# Substitutions in a 64-residue minibinder against a bacterial glycolipid-binding protein

## Sequences and binding site

The target was a glycolipid-binding protein from bacteria; the sequence shown may be a single domain of it.

Target sequence: MLPIPRTVCWIPSWSASHPDVGIEHLRLSEGQADGLVVAIDDERGPFRLHYRLSWDAQWCLRDAALSLIGGEGVAARTMGLATDGQGHWTDDRGAALPALEGCLDIDIWPTPFTNSFPIRRVSLAVGERREFRMAWVDGTALTVRPQAQAYRRLDERRYRFESLDGSGFTADLEVDGHGLVVDYPGLFRRV

Starting design: MLPKYAEKKVGDYVYVIKREQGYALLQKYKVEDFKAGKILATARLKDSKTVDEAIERMEELISS

Predicted structure:
Amino acid sequence: MLPIPRTVCWIPSWSASHPDVGIEHLRLSEGQADGLVVAIDDERGPFRLHYRLSWDAQWCLRDAALSLIGGEGVAARTMGLATDGQGHWTDDRGAALPALEGCLDIDIWPTPFTNSFPIRRVSLAVGERREFRMAWVDGTALTVRPQAQAYRRLDERRYRFESLDGSGFTADLEVDGHGLVVDYPGLFRRV
Amino acid sequence: MLPKYAEKKVGDYVYVIKREQGYALLQKYKVEDFKAGKILATARLKDSKTVDEAIERMEELISS
Repeated sequence: MLPIPRTVCWIPSWSASHPDVGIEHLRLSEGQADGLVVAIDDERGPFRLHYRLSWDAQWCLRDAALSLIGGEGVAARTMGLATDGQGHWTDDRGAALPALEGCLDIDIWPTPFTNSFPIRRVSLAVGERREFRMAWVDGTALTVRPQAQAYRRLDERRYRFESLDGSGFTADLEVDGHGLVVDYPGLFRRV
Repeated sequence: MLPKYAEKKVGDYVYVIKREQGYALLQKYKVEDFKAGKILATARLKDSKTVDEAIERMEELISS
């Protein structure tokens, strides 16, 4: 098996006004990710989102640190989250975050890296579907809330993502042999 | 207020709108590509009052 890439880049394709403008640069090491998104949001304008994540050998998240730099005159913002891998979450002051109780994985907009957590933590057989309670972070606002999602493994390289919010949203993700997104139709493309 | 999910055909295009907390994700397709799922454009908008307003805003952004 080839080693997991140490560096991955994606082009965001989710902006209508600036399609394919911007980039994410992700550096990976064992149990750690350091990612930087520089892009233009249709509503909020240009931004920089830096995230650092750490996780255990089973791909259970332990820590997340995010910082957001938006437009001129907008103060930089930060967010820190910690979890024990058992569904208990705290902020960067150690205060409990009961709204996230039972969440095991983080999902950060706008990066596709965090789609790898359910894929790597749970080894789905082809055809198998599993539901997840995600700590969903809007990285353009630095807010977090729980969100129900599902993944179904379609074949060796493809997973169907489902939002379980009543919208019926699905997307068929293409991944590499390590579960890193190659194509998220309409949202992210690896380069 | 936008529904959680909508599809609307306008001329040769289909727009799919999915409302998330605080914003809407819109995806534009050519009619001929809709069944195949080939997305022409994506927009992530703050809540609009109606489906037609969301489509109109998306088109403004595409042409900006």

Structures and outcomes alike were computed, not measured: each effect was read from how a structure prediction model scored the variant's interface against the parent's. The parent is the best design so far, and whether any design truly binds is unknown.

The site combined target strands, which supplied Trp109, Trp136, Asp138 and Arg145, with loops around Trp14 to Ser17, Asp165 to Phe169, and Pro185 to Gly186. In the starting model, binder Arg44 lay against target Trp109 and formed a salt bridge with target Asp138. Binder Thr42 packed on target Trp14, and binder Leu61, on helix 2, covered target Ala16, Ser17 and Asp42. Binder Lys18 and Leu25 met target Phe169, while binder Ile39 sat on target Pro185 and Gly186.

## Tyr5, Arg19 and Gln27

The first variant was Y5H + R19E, on strands 1 and 2 of the binder. With both in place, binding was predicted to stay level, and the parent was kept. Tyr5 had only grazed target Ser167, whereas His5 hydrogen-bonded to that residue's backbone. Position 19 made slight contact with target Asp165 before, and with Asp165 and Ser167 after. Both residues probably sat too near the edge of the interface for their changes to matter much.

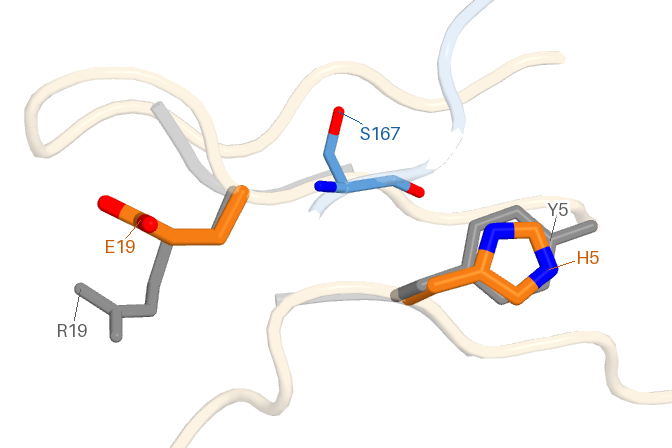
Close-up of Y5H and R19E near target Ser167, with the old side chains in gray, the new ones in orange and the target in blue. Dashes in these pictures mark polar contacts in a single prediction; a bond that most other predictions lack is treated as absent in the text.

The next variant carried Q27K, on strand 3. Following this substitution, the target was predicted to be bound far worse than by the parent, which was retained. Gln27 had lightly touched target Pro185 and Gly186; Lys27 lightly touched Phe169 and Pro185. Elsewhere, binder Ile39 lost its packing on Gly186 and Leu61 its packing on Ala16. These modest shifts do not explain so large a drop.

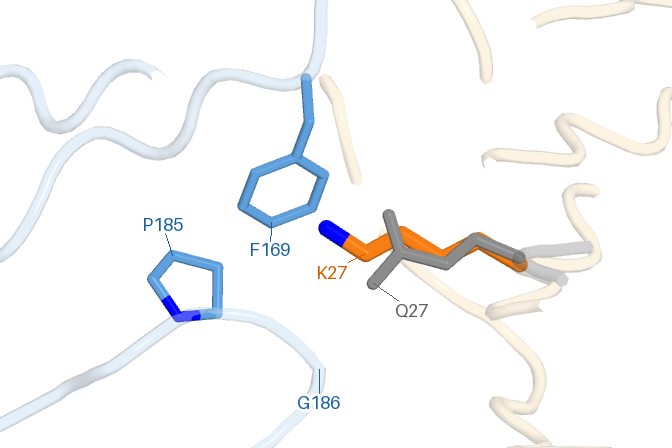
Close-up of Q27K beside target Phe169, Pro185 and Gly186.

## Arg44 and Leu61

R44Y + L61I altered strand 4 and helix 2 together. Per the model, the pair probably lowered affinity for the target by a wide margin, so the parent stood. Arg44 had packed on target Trp109 and paired with Asp138, and Leu61 had covered Ala16, Ser17 and Asp42; neither replacement was placed with confidence. Tyrosine cannot supply arginine's positive charge to Asp138, which may have contributed, but the two effects cannot be separated here.

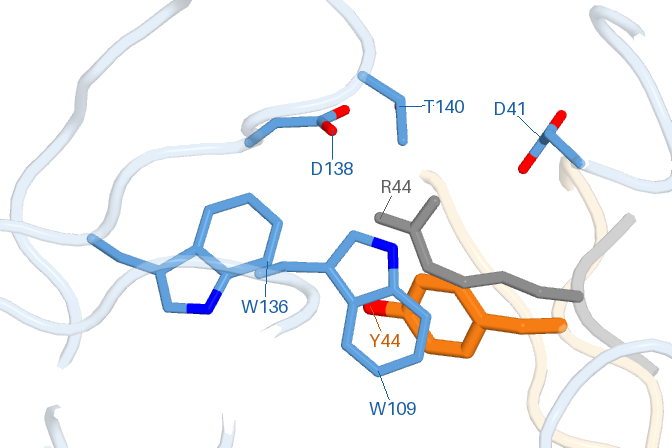
Close-up of R44Y with target Asp41, Trp109, Trp136, Asp138 and Thr140.

L61T then changed the helix 2 position alone. This variant was predicted to bind the target much less avidly than the parent, which was again retained. The leucine's packing on target Ala16, Ser17 and Asp42 had no reliable counterpart in the new model. Threonine is smaller and more polar, so it probably covered this patch less well.

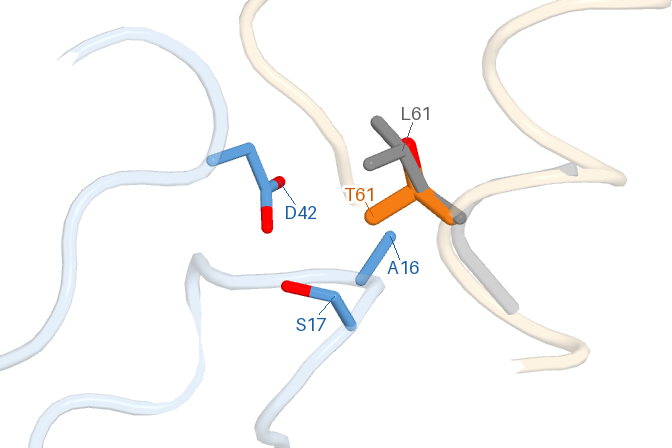
Close-up of L61T, laid onto the earlier design's pose, with target Ala16, Ser17 and Asp42.

R44Q tested the strand 4 position by itself. The substitution was a large predicted loss for binding and was not carried forward. Arginine's packing on target Trp109 and salt bridge with Asp138 gave way to a glutamine whose position was uncertain. Glutamine is polar but uncharged, so losing the ionic partner of Asp138 is a plausible cause.

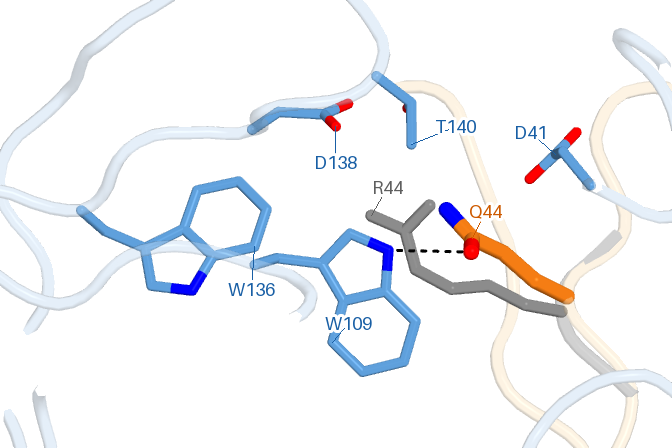
Close-up of R44Q with target Asp41, Trp109, Trp136, Asp138 and Thr140.

## The strands and helix 2

K18E reversed the charge of a strand 2 residue facing target Phe169. For this variant, predicted affinity relative to the parent fell steeply, and the parent was kept. Lysine had packed on the phenylalanine, but the glutamate could not be located confidently. A short, negatively charged side chain was probably a poor partner for that aromatic ring.

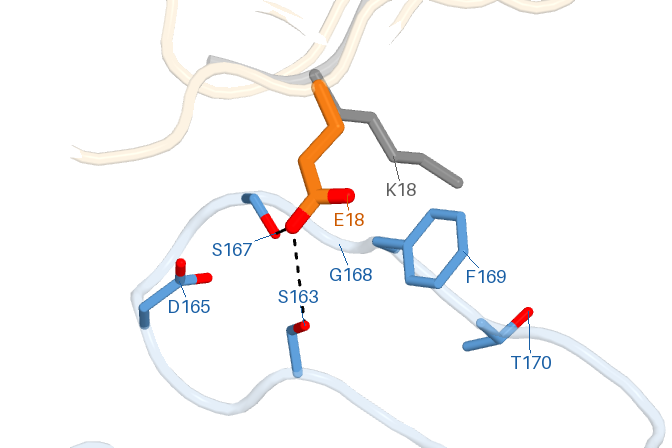
Close-up of K18E with target Ser163, Asp165, Ser167, Gly168, Phe169 and Thr170.

Y23W + L45N changed neighboring strands 3 and 4. With both in place, binding was predicted to fall sharply, leaving the parent unchanged. Tyr23 had packed on target Trp136, while Trp23 made only marginal contact with it. Asn45 gained packing on target Glu43, but binder Lys46 lost both its packing on Glu43 and its backbone hydrogen bond to that residue, and Ile39 lost Gly186. The bulkier tryptophan may have fitted poorly, though the pairing leaves its share unknown.

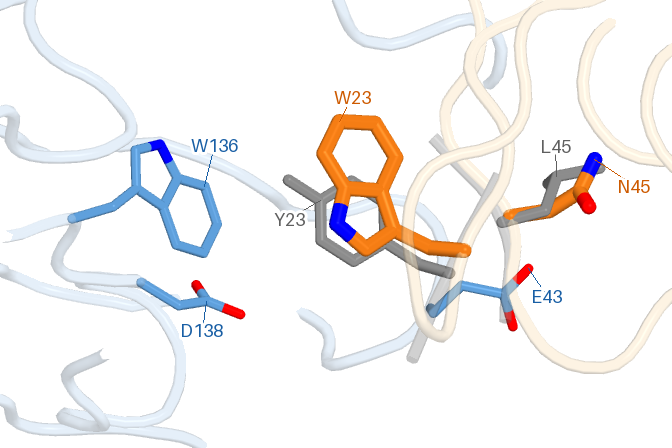
Close-up of Y23W and L45N with target Glu43, Trp136 and Asp138.

T42S + I62Y combined a strand 4 change with one on helix 2. Following the pair, the target was predicted to be bound far worse than by the parent, and neither substitution was kept. Thr42 had packed on target Trp14, hydrogen-bonded through its side chain to the backbone of Gly186, and shared a backbone-to-backbone hydrogen bond with Ala16. Ile62 had made slight contact with Ala16. Neither new residue was modelled reliably. Serine keeps the hydroxyl but lacks threonine's methyl group, so reduced packing may have played a part.

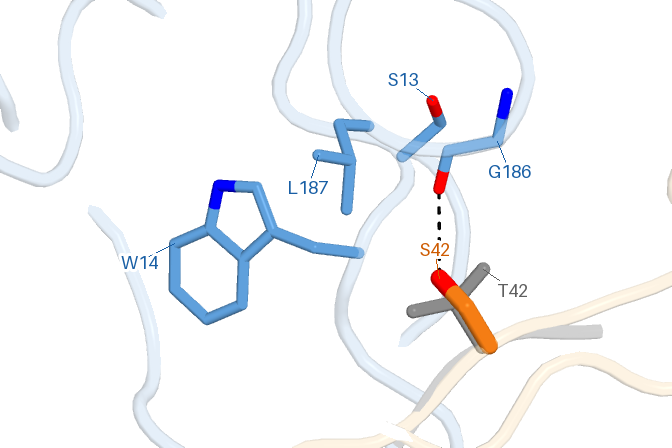
Close-up of T42S with target Ser13, Trp14, Gly186 and Leu187.

Y5I + T42I returned to strand 4, this time alongside strand 1. Per the model, this combination probably lowered affinity for the target severely, and the parent remained in place. Contacts at both positions lost their confident placement, including those of Thr42 with Trp14, Ala16 and Gly186. Isoleucine has no hydroxyl to replace the side-chain hydrogen bond to Gly186, a likely handicap, although Y5I may also have contributed.

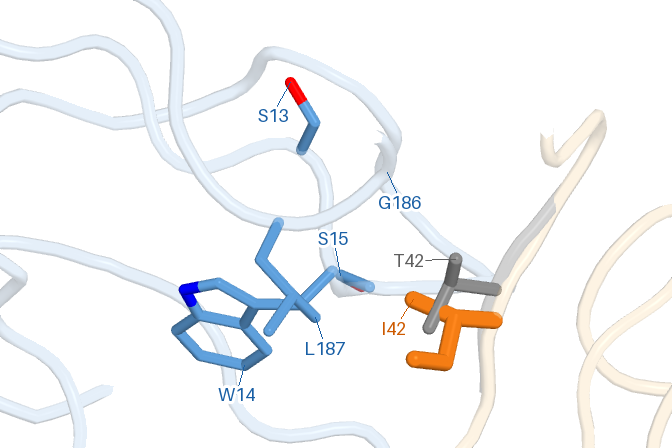
Close-up of T42I with target Ser13, Trp14, Ser15, Gly186 and Leu187.

E20K + L61E put new charges on strand 2 and helix 2. The variant was predicted to bind the target far less avidly than the parent, which was retained. Glu20 had brushed target Trp136, and Leu61 had packed on Ala16, Ser17 and Asp42; both replacements were left without a dependable position. A negative glutamate near Asp42 would be expected to be unfavorable, but E20K was changed at the same time.

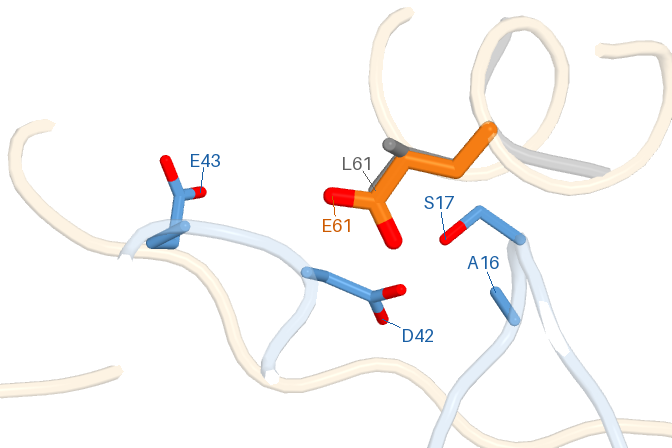
Close-up of L61E, laid onto the earlier design's pose, with target Ala16, Ser17, Asp42 and Glu43.

R44K kept a positive charge at the strand 4 position. It was nevertheless a large predicted loss for binding, and the parent did not change. The modelled lysine had no trustworthy placement against target Trp109 or Asp138. Charge alone therefore seemed insufficient; arginine's larger, flatter head group probably suited the combination of tryptophan and aspartate better.

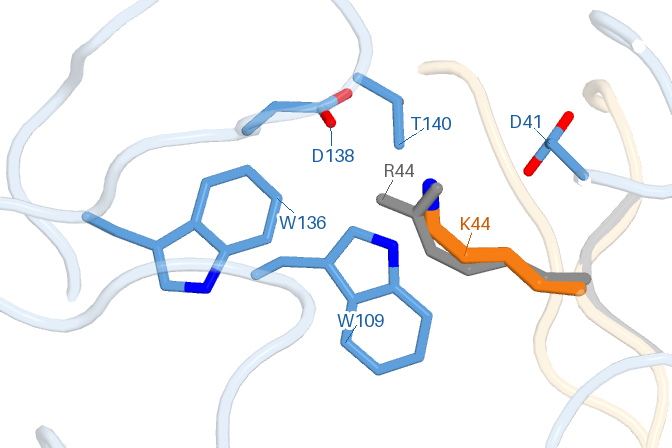
Close-up of R44K with target Asp41, Trp109, Trp136, Asp138 and Thr140.

## The loops at Ser167 and Pro185

K4N + E20H changed a loop residue and a strand 2 residue. For this variant, predicted affinity relative to the parent rose, and both substitutions were carried forward. The side-chain hydrogen bond from position 4 moved from the backbone of target Asp165 to that of Gly166, while packing on Ser167 persisted. His20 packed on target Phe161 and Phe169, where Glu20 had only brushed Trp136. Binder Gln21 exchanged its contacts with Arg145 for packing and a hydrogen bond at Trp136. An aromatic histidine plausibly suited the phenylalanines better than a negative glutamate, but the gain cannot be divided between the two changes.

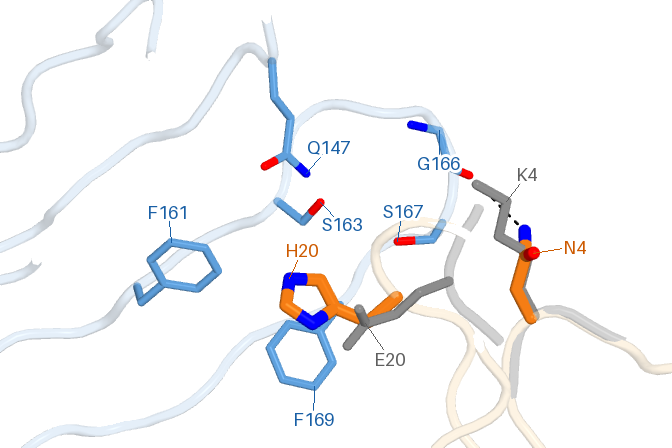
Close-up of K4N and E20H, with the old binder laid onto the new pose, and target Gln147, Phe161, Ser163, Gly166, Ser167 and Phe169.

I39T altered a loop residue of this new parent. With threonine in place, binding was predicted to fall, and Ile39 was kept. Isoleucine had packed on target Pro185, whereas threonine packed on Gly186. His20 gained packing on Trp109, but Arg19 lost a backbone hydrogen bond to Ser167. The smaller, more polar side chain probably offered less greasy surface to the proline.

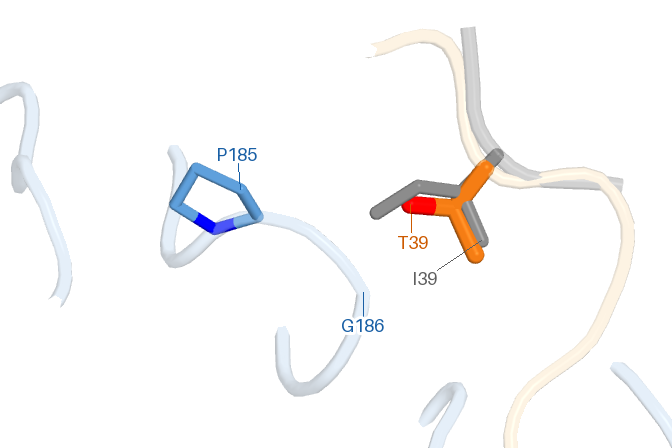
Close-up of I39T with target Pro185 and Gly186.

K18Y revisited the strand 2 position opposite Phe169. Following this substitution, the target was predicted to be bound better than by the parent, and Tyr18 was carried forward. Lysine had packed on Phe169 alone; tyrosine packed on Ser167, Gly168 and Phe169. His20 also gained a hydrogen bond to Asp165, although Asn4 lost its hydrogen bond to Gly166 and Arg19 its backbone bond to Ser167. The aromatic ring probably made a broader, better-matched surface for the phenylalanine.

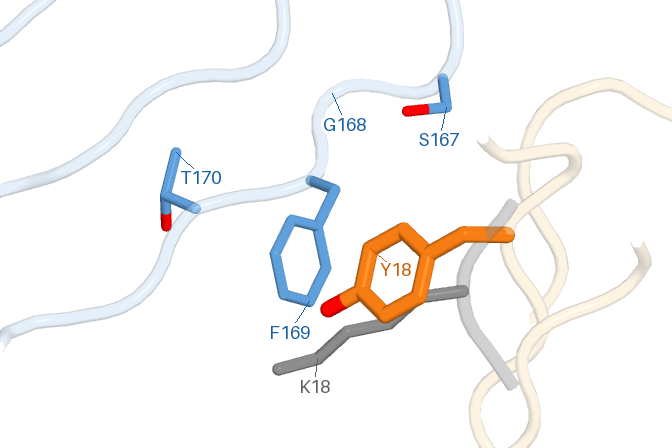
Close-up of K18Y with target Ser167, Gly168, Phe169 and Thr170.

I39N placed another polar residue at the loop position. Per the model, it probably lowered affinity for the target, so the parent was retained. Isoleucine's packing on Pro185 and Gly186 shrank to a slight contact with Gly186. Asparagine's polar side chain was probably a weaker match for this nonpolar corner.

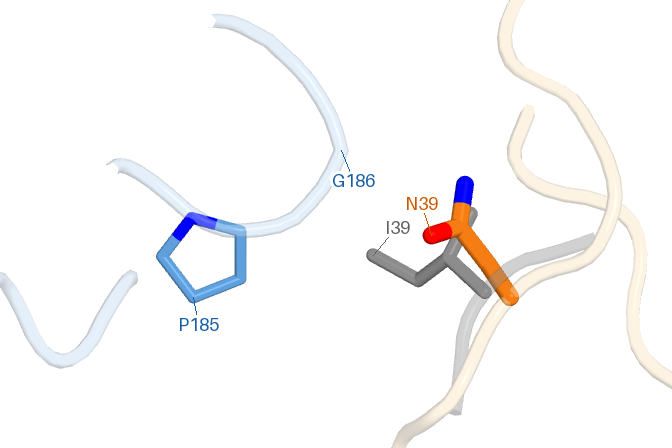
Close-up of I39N with target Pro185 and Gly186.

The best design overall therefore carried K4N, E20H and K18Y, and was predicted to bind far better than the starting design.

Final design: MLPNYAEKKVGDYVYVIYRHQGYALLQKYKVEDFKAGKILATARLKDSKTVDEAIERMEELISS

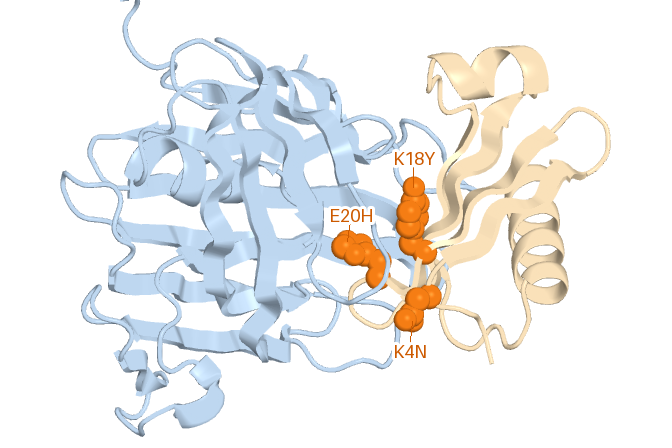
The whole final complex, with the target in pale blue, the binder in pale orange and the side chains that differ from the start as orange spheres.

## What this target wants from a binder

The predictions favored arginine at binder position 44, where it served target Trp109 and Asp138 together. Glutamine and lysine each failed there alone, so neither polarity nor positive charge was enough. At position 61, they favored leucine over the target's Ala16, Ser17 and Asp42. Threonine alone was far worse, while isoleucine and glutamate fared badly only in combination with other changes.

Opposite target Phe169, position 18 favored a broad aromatic side chain: tyrosine improved on lysine, and glutamate was strongly disfavored. Position 39 called for a nonpolar residue against Pro185 and Gly186, since both threonine and asparagine weakened the prediction. Threonine at 42 was best left alone, as it joined packing on Trp14 to hydrogen bonding with Gly186, though both of its replacements were tested alongside another change.

Asparagine at 4 and histidine at 20 were favored as a pair, with their separate contributions unresolved. Tyrosine at 23 also merited keeping, with similar doubt because its only replacement came with L45N. Lysine at 27 was to be avoided, even though the contacts did not show why.